The binder covers a mostly helical face of the target, with a patch of aromatic and aliphatic side chains at its centre and positively charged residues around it. Such a surface offers two kinds of opportunity: greasy contacts in the middle and charge pairing or hydrogen bonds at the rim.

The target is the PadR N-terminal domain-containing transcription regulator from Persicobacter. PadR proteins are bacterial transcription regulators. The binder is a nanobody, a single antibody domain that binds mainly through three loops, CDR1, CDR2 and CDR3. Every structure and every outcome below is computed; nobody has made these proteins or measured their binding.

Target sequence: MIRRNTHLILKRGFIEFYILQLLSKGQIDIHQLIEKLKEVSLLWVEGVIFPILFDLKRNEYLLKENSSSEDQPTMRLYRITPKGADKLAALKAEWGEIEDTTHEFMTDEAQ

Starting binder sequence: EVQLVESGGGLVQAGGSLRLSCVASGINISSNILAWYRQPPGNERDWVATIYGSFTGYADSVKGRFTVSRDNAKNTLYLQMNSLEPEDTATYYCWDFDDDIWGQGTLVTVSS

This is the structural model for those sequences.
């Protein structure tokens, strides 16, 4: 069985999915994004998210928008692109199928 | 003009150490997301380490052997590489995620 590969895919896919989900709610400062990721997966998020962010940027799923002001010159705002929104929708559909199947297994009394 | 310049590469025996430097000019890197990548001969660039504020992260292959750091007064990013192995042979690049700027690279060769 491919359980080990599925476990690895879920871990990487979860971080990617969560980043895209947060960005779909509007533009986010990079510091706030990092803090959000620490809240949900503290042990293996620190420093690791940047390779994932780089891949998302390279694939054009997210775009940096400069929010320039003399009061906040270092603020780094990111938002989801139309391509990223399409990727997120595909991930949500796949997650929904997994969730439905999992609920069937988890609710054996109802079956 | 904005640029990043790596230095400190060279030939070293397995088990040895090197410290790479990446000096930035034309930008202040103190608050930027900075990373080291490496490109082994004939391969793609692989992530090595990242530093952002107090956060650091390392590829599994280098954890415990490599340390990324920054000197804001010198506008310089460092990579301390200890216990080098032949598999660490590569051209090492520094990268500024925020500005999407790469250095030209510095070659590290680790002989057995």
């Amino acid at each position: 069985m491919i359980r080990r590969n599925t476990h690895l895919i879920l871990k990487r896919g979860f971080i990617e999915f969560y980043i895209l989900q947060l960005l779909s709610k509007g533009q986010i400062d990079i510091h706030q994004l990092i803090e959000k990721l620490k809240e949900v997966s503290l042990l293996w998020v620190e420093g690791v998210i940047f390779p994932i962010l780089f891949d998302l940027k390279r694939n054009e799923y997210l775009l940096k928008e400069n929010s320039s002001s003399e009061d906040q010159p270092t603020m780094r705002l990111y938002r989801i692109t139309p391509k990223g929104a399409d990727k997120l929708a595909a991930l949500k559909a796949e997650w929904g199928e997994i969730e439905d199947t999992t609920h069937e297994f988890m609710t054996d009394e109802a079956q | 003009e904005v640029q990043l310049v790596e230095s400190g590469g060279g030939l070293v025996q397995a088990g040895g150490s090197l410290r790479l430097s990446c000096v930035a000019s034309g930008i202040n890197i103190s608050s930027n997301i900075l990373a080291w990548y490496r490109q082994p001969p004939g391969n793609e660039r692989d992530w090595v380490a990242t530093i952002y504020g107090s956060f650091t992260g390392y590829a599994d292959s280098v954890k415990g052997r490599f340390t990324v750091s920054r000197d804001n007064a010198k506008n310089t990013l460092y990579l301390q590489m200890n216990s080098l192995e032949p598999e660490d042979t590569a051209t090492y690049y520094c990268w500024d995620f925020d500005d999407d700027i790469w250095g030209q690279g510095t070659l590290v060769t680790v002989s057995s």

Numbering is sequential along each chain and follows no antibody scheme.

In the starting model, the binder's CDR3 supplies Phe97, which packs against the target's Leu53, Phe54, Lys57 and Tyr78. Beside it, binder Asp98 forms a salt bridge with target Arg76. In CDR2, binder Tyr52 packs on target His31, Ile34 and Phe50 and hydrogen-bonds to His31. In CDR1, binder Asn32 hydrogen-bonds to Arg76, while Ile33 packs on Ile30 and Phe50. Each variant below is compared with the template, meaning the best design so far.

## Variant 1: G57M

The change puts Met at binder position 57, in CDR2. Computed binding stays level, and the template is kept. Gly57 has only slight contact with target Glu46 and Gly47. Met57 reaches much further, packing on Trp44, Glu46, Gly47, Ile49 and Phe50, but binder Tyr52 loses its hydrogen bond to His31. The new greasy contact may be offset by that loss.

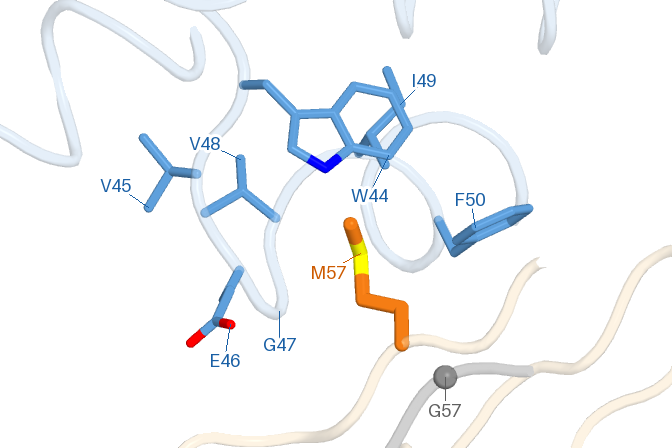
Close-up of G57M, with the old side chain gray, the new one orange and target residues blue, including Trp44, Glu46, Gly47 and Phe50. Throughout, dashed lines are the polar contacts of just the one model drawn; the text goes by what most predictions agree on, which may be fewer bonds.

## Variant 2: G57T

The same CDR2 position now receives Thr, a smaller and more polar side chain than Met. Predicted affinity is again essentially unchanged, so the template stays. Thr57 makes only light contact with target Gly47 and Phe50, much as Gly57 did with Glu46 and Gly47. A small side chain here probably adds too little contact to matter.

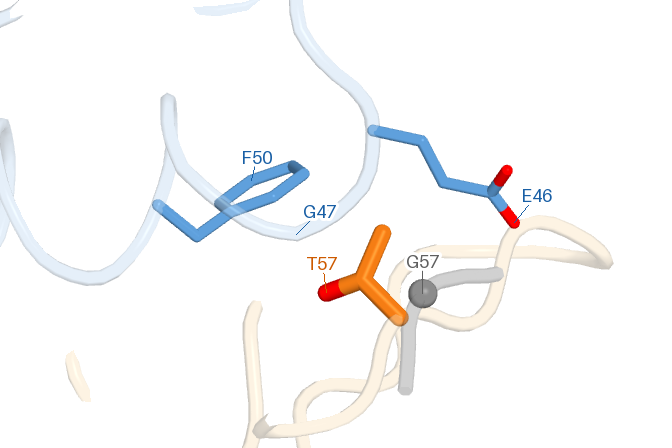
Close-up of G57T with target residues Glu46, Gly47 and Phe50.

## Variant 3: Y52F

This change removes only the hydroxyl group from binder Tyr52 in CDR2. The variant performs on a par with the template in silico and does not replace it. Tyr52 loses its hydrogen bond to target His31, and the packing moves from His31, Ile34 and Phe50 to Ile30. Elsewhere, the backbone of binder Asp98 gains a hydrogen bond to Lys57. The level result suggests that the His31 hydrogen bond is not essential here.

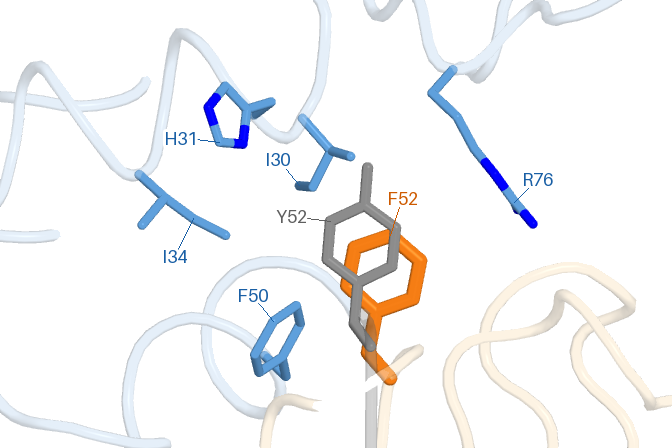
Close-up of Y52F with target residues Ile30, His31, Ile34, Phe50 and Arg76.

## Variant 4: N32L/F97M/D100Y

Three changes come together: Leu at position 32 in CDR1, and Met at 97 and Tyr at 100 in CDR3. The variant underperforms badly in silico, and the template stands. In the template, Asn32 hydrogen-bonds to target Arg76, Phe97 fills the space around Leu53, Phe54, Lys57 and Tyr78, and Asp100 lightly touches Lys57. The model finds no reliable placement for the variant, so there are no new contacts to interpret. Leu cannot form Asn's side-chain hydrogen bond, but the loss cannot be assigned to any one change.

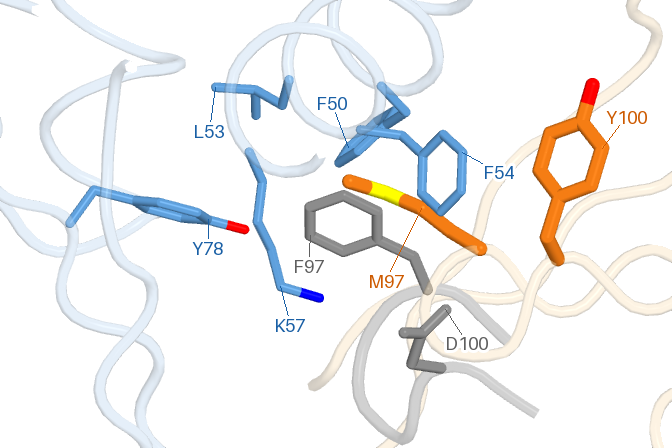
Close-up of F97M and D100Y with target residues Phe50, Leu53, Phe54, Lys57 and Tyr78.

## Variant 5: Y52P/G57Y/F97E

Here Pro replaces Tyr52 and Tyr replaces Gly57, both in CDR2, while Glu replaces Phe97 in CDR3. Computed binding goes down, and the template is retained. Pro52 keeps contact only with target Phe50. Tyr57 gains packing on Ile34, Glu46 and Phe50. Glu97 gives up the contacts with Leu53, Phe54, Lys57 and Tyr78 for a salt bridge with Lys64. Binder Asp98 also pairs with Lys64, though its backbone hydrogen bond there is lost, and the whole binder shifts. A charged side chain is probably a poor substitute for Phe against a greasy patch, but the three effects are not separated.

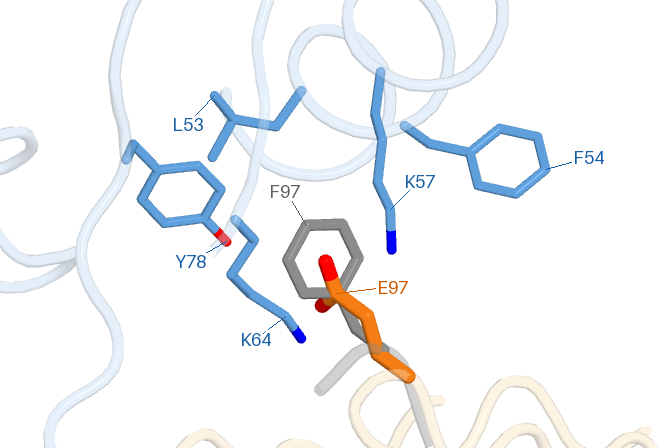
Close-up of F97E with target residues Leu53, Phe54, Lys57, Lys64 and Tyr78.

## Variant 6: Y52R/F97L/D100S

This variant places Arg at 52 in CDR2, with Leu at 97 and Ser at 100 in CDR3. Predicted affinity decreases sharply, leaving the template in place. Tyr52's contacts with target His31, Ile34 and Phe50 are at stake, as is Phe97's packing on Leu53, Phe54, Lys57 and Tyr78. Asp100 has little contact to lose. No dependable placement emerges, so the structure does not show which change matters. One plausible factor is that Leu, though greasy, lacks Phe's aromatic ring.

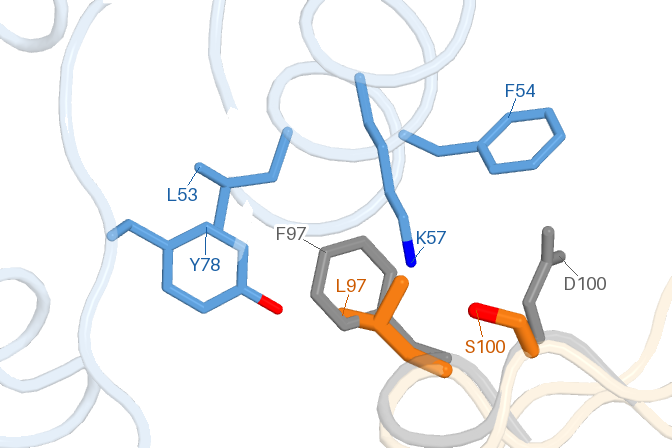
Close-up of F97L and D100S, with the variant laid onto the earlier design's pose, showing target residues Leu53, Phe54, Lys57 and Tyr78.

## Variant 7: Y52H/T56K/G57K

All three changes fall in CDR2: His at 52 and Lys at both 56 and 57. The modelled interaction gets much weaker, and the template carries on. Tyr52 is the main contact residue of the three; Thr56 and Gly57 only graze the target near Glu46. Lys could in principle pair with that negative charge, yet the model settles on no trustworthy arrangement. The target's nearby Lys and Arg residues may disfavor added positive charge, but this joint result cannot prove it.

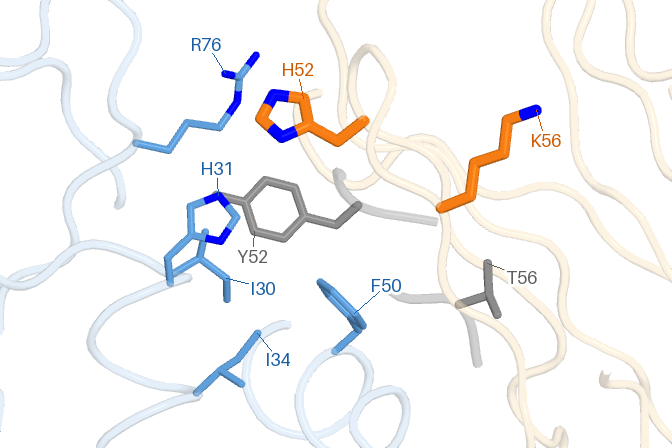
Close-up of Y52H and T56K with target residues Ile30, His31, Ile34, Phe50 and Arg76.

## Variant 8: S31D

A single change puts Asp at binder position 31, in CDR1. Computed binding holds steady, and the template remains. Ser31 lies at the edge of the interface with slight contact to target Arg76, and Asp31 does no more. Opposite charges attract, but without a closer approach the pairing probably contributes little.

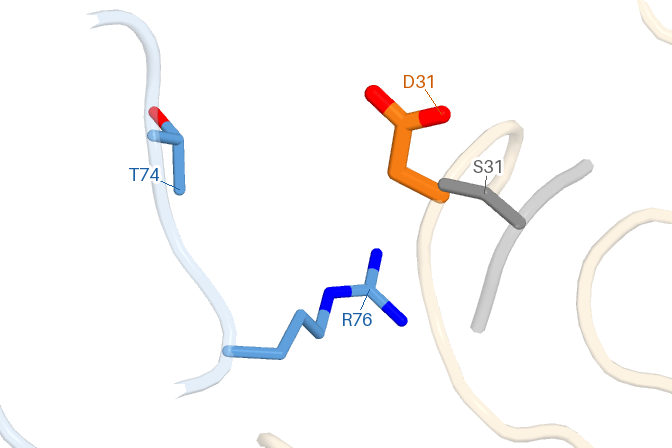
Close-up of S31D with target residues Thr74 and Arg76.

## Variant 9: N32Y

Tyr replaces Asn32 in CDR1. This variant outperforms the template in silico and becomes the new template. The contact at the changed position does not explain why: Asn32's hydrogen bond to target Arg76 disappears, and Tyr32 settles into no lasting contact of its own. The gains lie elsewhere. Binder Trp95 and Trp102 now pack on Arg58, and Asp98 gains a hydrogen bond to Tyr78. Against this, Ile33 loses Phe50, and Asp98's backbone loses its hydrogen bond to Lys64. The improvement may come indirectly, through these rearranged neighbors.

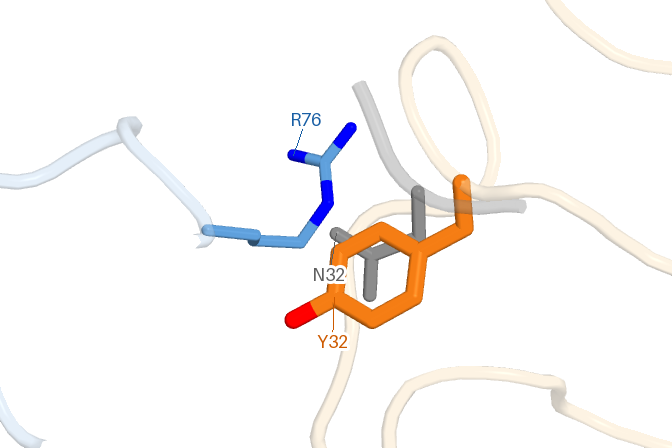
Close-up of N32Y with target residue Arg76.

## Variant 10: Y52I/F97W/D100V

Working from the Tyr32 template, this variant combines Ile at 52 in CDR2 with Trp at 97 and Val at 100 in CDR3. It is predicted to diminish binding, so the template does not change. Many contacts survive or grow: Ile52 adds target Ile30 to His31 and Ile34, Trp97 adds Leu62, and Val100 packs on Arg58. However, the backbone hydrogen bond from position 97 to Lys57 is lost, as is Trp102's packing on Arg58. More greasy contact evidently does not guarantee a better prediction. Trp's extra bulk may fit less well than Phe, though the changes are not tested apart.

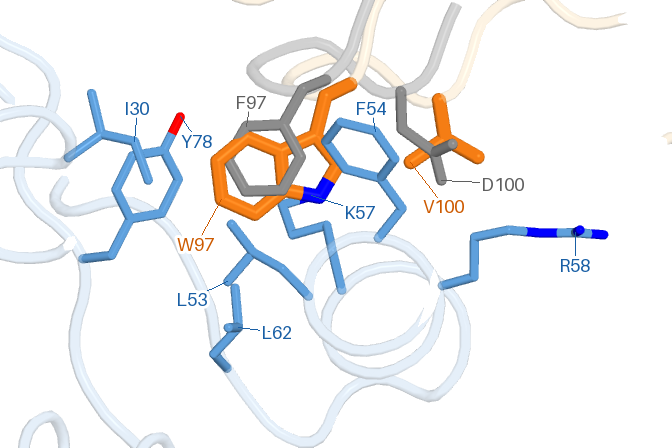
Close-up of F97W and D100V with target residues Ile30, Leu53, Phe54, Lys57, Arg58, Leu62 and Tyr78.

## Variant 11: S31D

The earlier CDR1 change is repeated on the Tyr32 template. Once more the predicted affinity barely moves, and the template is kept. Ser31 now makes a backbone hydrogen bond to target Arg76; Asp31 retains it and adds one to His31. Since both come from the backbone, the new side chain probably adds little directly.

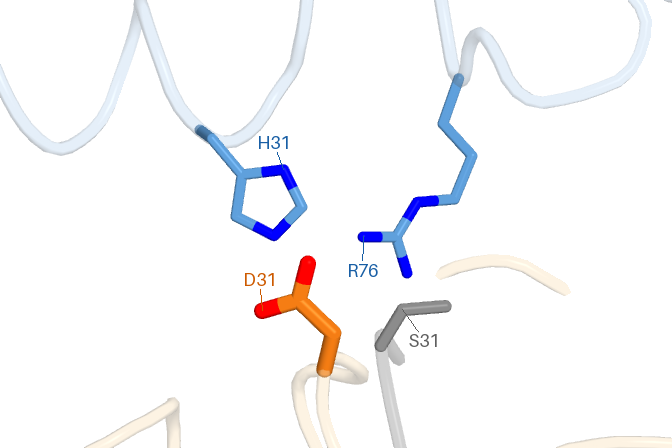
Close-up of S31D on the newer template with target residues His31 and Arg76.

## Variant 12: D98G

Gly replaces Asp98 in CDR3, removing the whole side chain. Computed binding falls steeply, and the template stays. Asp98 packs on target Arg76, forms a salt bridge with it and hydrogen-bonds to Tyr78. Gly98 keeps only a backbone hydrogen bond to Lys64. Binder Ser31 also loses its backbone bond to Arg76, and Ala35 its packing on Phe54. As the only change, it points to Asp98 itself: losing the negative charge opposite Arg76 is the likely cause.

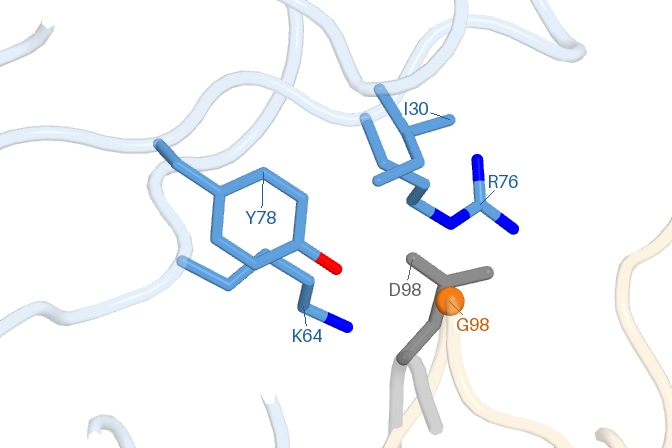
Close-up of D98G with target residues Ile30, Lys64, Arg76 and Tyr78.

## Variant 13: D100W

Trp, the largest side chain, replaces Asp100 in CDR3. The variant falls far behind the template in silico and is not carried forward. Asp100 only skims target Lys57 and Arg58, whereas Trp100 packs on Phe54 and Lys57. The binder shifts as a result: Trp102 gains Phe54, but Ile33, Ala35 and Trp47 all lose it. Trp100 is probably too bulky here, displacing contacts that were already in place.

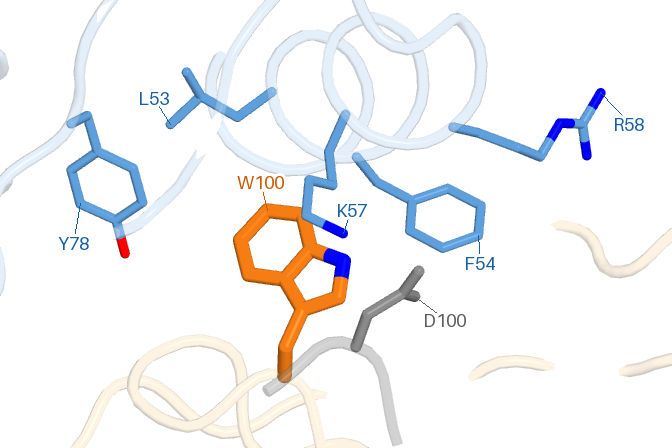
Close-up of D100W with target residues Leu53, Phe54, Lys57, Arg58 and Tyr78.

## Variant 14: Y58R

Arg replaces Tyr58, at the end of CDR2. Predicted affinity is about the same, so the template stands. Tyr58 has only faint contact with target Glu46 and Gly47, and Arg58 in the binder touches just Gly47. Binder Phe55 loses its packing on Phe50. Position 58 is probably too peripheral for its charge to count for much.

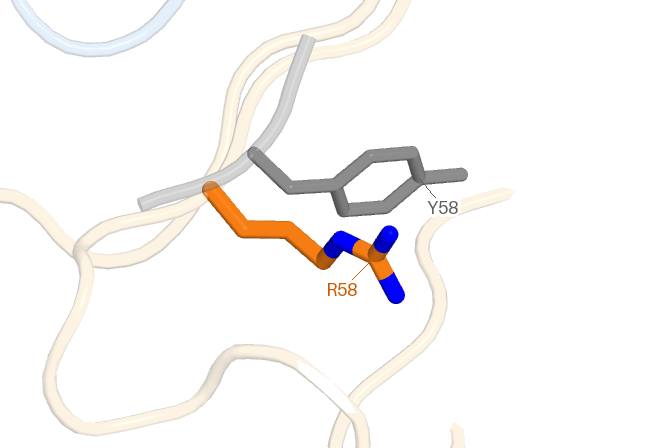
Close-up of Y58R, where no target residue is close enough to be drawn.

## Variant 15: Y58D

The same position now takes the opposite charge, Asp. The modelled interaction is neither clearly stronger nor weaker, and the template continues. Asp58 brushes target Gly47 only. Elsewhere, binder Tyr32 gains packing on Arg76 and Ile33 on Phe50, without a visible benefit in the prediction. With positive and negative side chains both tolerated, this position seems undemanding.

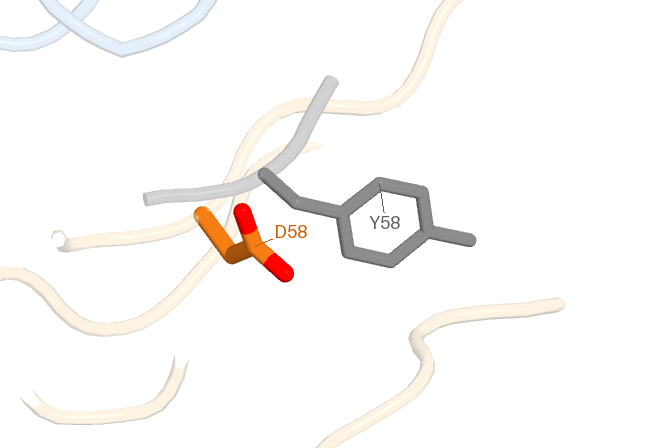
Close-up of Y58D, where no target residue is close enough to be drawn.

## Variant 16: T50S/Y52L/F97Y

Ser replaces Thr50 and Leu replaces Tyr52 in CDR2, while Tyr replaces Phe97 in CDR3. The variant underperforms in silico, and the template is unchanged. Ser50 hydrogen-bonds to the backbone of target Gly47, but Thr50's packing on Phe54 is gone. Leu52 trades His31 and Ile34 for Phe50. Tyr97 gains a hydrogen bond to Tyr78 but loses Ile30 and Lys57, and the binder shifts, costing Ile33 and Ala35 their contact with Phe54. Tyr's added polar group may suit this greasy site less than plain Phe, but the joint test leaves that open.

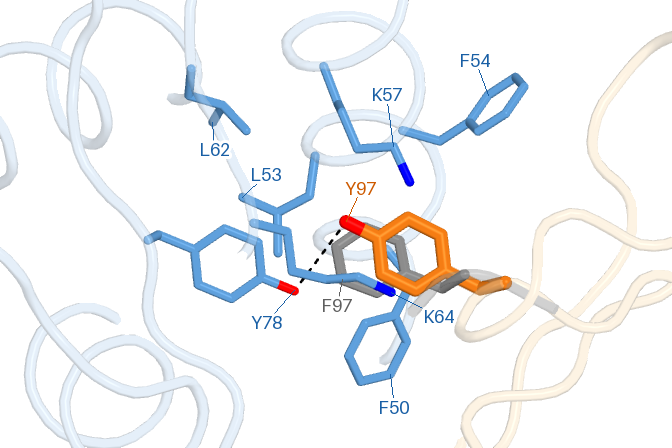
Close-up of F97Y with target residues Phe50, Leu53, Phe54, Lys57, Leu62, Lys64 and Tyr78.

## Variant 17: Y52W

A single change puts Trp at CDR2 position 52. Computed binding drops heavily, and the template holds. Trp52 packs on target Ile30, His31 and Phe50, so it does not lack contacts. Yet the binder shifts, and Ile33, Ala35 and Tyr37 all lose Phe54. As with Trp100, excess size is the likely problem: local contact is gained while the central packing suffers.

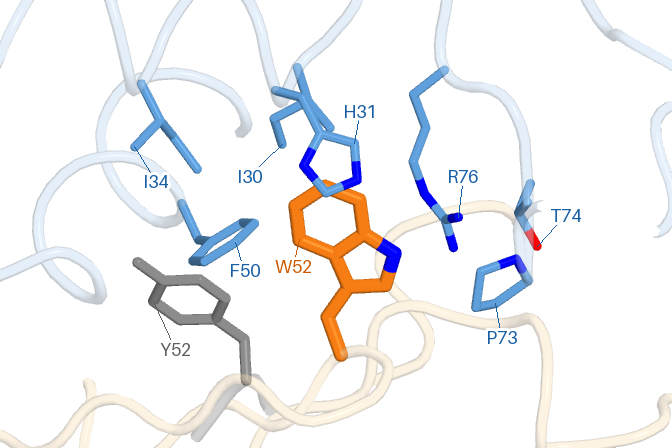
Close-up of Y52W with target residues Ile30, His31, Ile34, Phe50 and Arg76 among those drawn.

## Variant 18: I33V/Y52K/G57D

This variant joins Val at 33 in CDR1 to Lys at 52 and Asp at 57 in CDR2. It is predicted to diminish binding greatly, so the template is retained. Ile33 packs on target Ile30, Ile34 and Phe54, and Tyr52 on His31 and Ile34; Gly57 barely meets Glu46. The model gives no firm position for the variant. Lys brings a positive charge to a mostly greasy contact, a plausible handicap, but the shares of the three changes remain unknown.

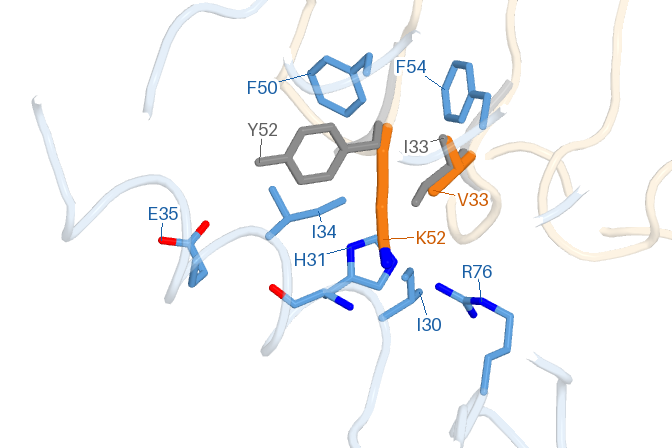
Close-up of Y52K and I33V, with the variant laid onto the earlier design's pose, showing target residues Ile30, His31, Ile34, Phe50 and Phe54 among others.

## Variant 19: S31D/I33L/G53Y

Asp at 31 and Leu at 33 in CDR1 are combined with Tyr at 53 in CDR2. Predicted affinity increases, and this variant becomes the template. Asp31 keeps the backbone hydrogen bond to target Arg76. Leu33 keeps Phe54 and gains Phe50, while giving up Ile30 and Ile34. Tyr53 packs on His31, where Gly53 had no lasting contact. Binder Tyr52 also gains Ile30, and Phe55 gains Ile34 and Glu35. The added aromatic surface of Tyr53 probably helps, but its share cannot be separated from that of Leu33. S31D alone leaves the prediction level on this same template.

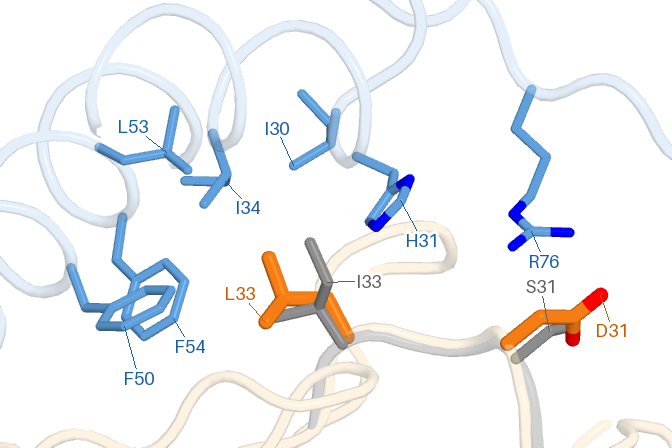
Close-up of I33L and S31D with target residues Ile30, His31, Ile34, Phe50, Leu53, Phe54 and Arg76.

## The final design

The last variant is the best overall. It differs from the start by S31D/N32Y/I33L/G53Y, and its computed binding is far better than the starting design's. Confidence in the modelled interface is only moderate.

Final binder sequence: EVQLVESGGGLVQAGGSLRLSCVASGINISDYLLAWYRQPPGNERDWVATIYYSFTGYADSVKGRFTVSRDNAKNTLYLQMNSLEPEDTATYYCWDFDDDIWGQGTLVTVSS

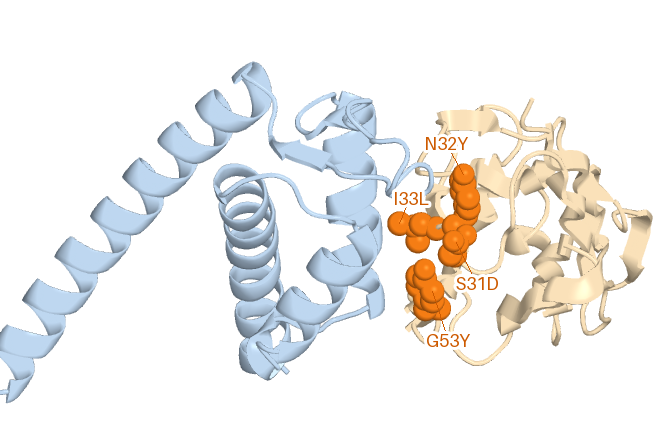
The whole final complex, with the target pale blue, the binder pale orange and the side chains that differ from the start shown as orange spheres.

## What this target wants from a binder

The predictions favor an aromatic and aliphatic core with a negative charge at its edge. Binder Phe97 sits at the heart of it, among target Ile30, Leu53, Phe54, Lys57 and Tyr78. Met, Glu, Leu, Trp and Tyr all appear there in losing variants, though always alongside other changes, so Phe is favored rather than proven best. Asp98 has firmer support: removing its side chain alone costs a great deal, which favors keeping a negative charge opposite target Arg76.

At position 52, the predictions favor a ring of moderate size. Phe matches Tyr on the starting template, while Trp alone is strongly unfavorable. Pro, Arg, His, Ile, Leu and Lys also lose there, but only in combinations. Tyr32 is favored by a single-change test, even though its contacts do not fully explain the gain. Leu33 and Tyr53 are promising as a set with Asp31; neither has been tested alone.

Positions 57 and 58 look permissive to single changes, and Asp31 is neutral by itself. They offer room for variation but, on this evidence, little gain. The clearest things to avoid are Trp at 52 or 100, where new contacts come at the expense of packing on target Phe54, and the loss of Asp98. For this target, the predictions reward side chains that fit together around Phe54 more than those that simply touch the most residues.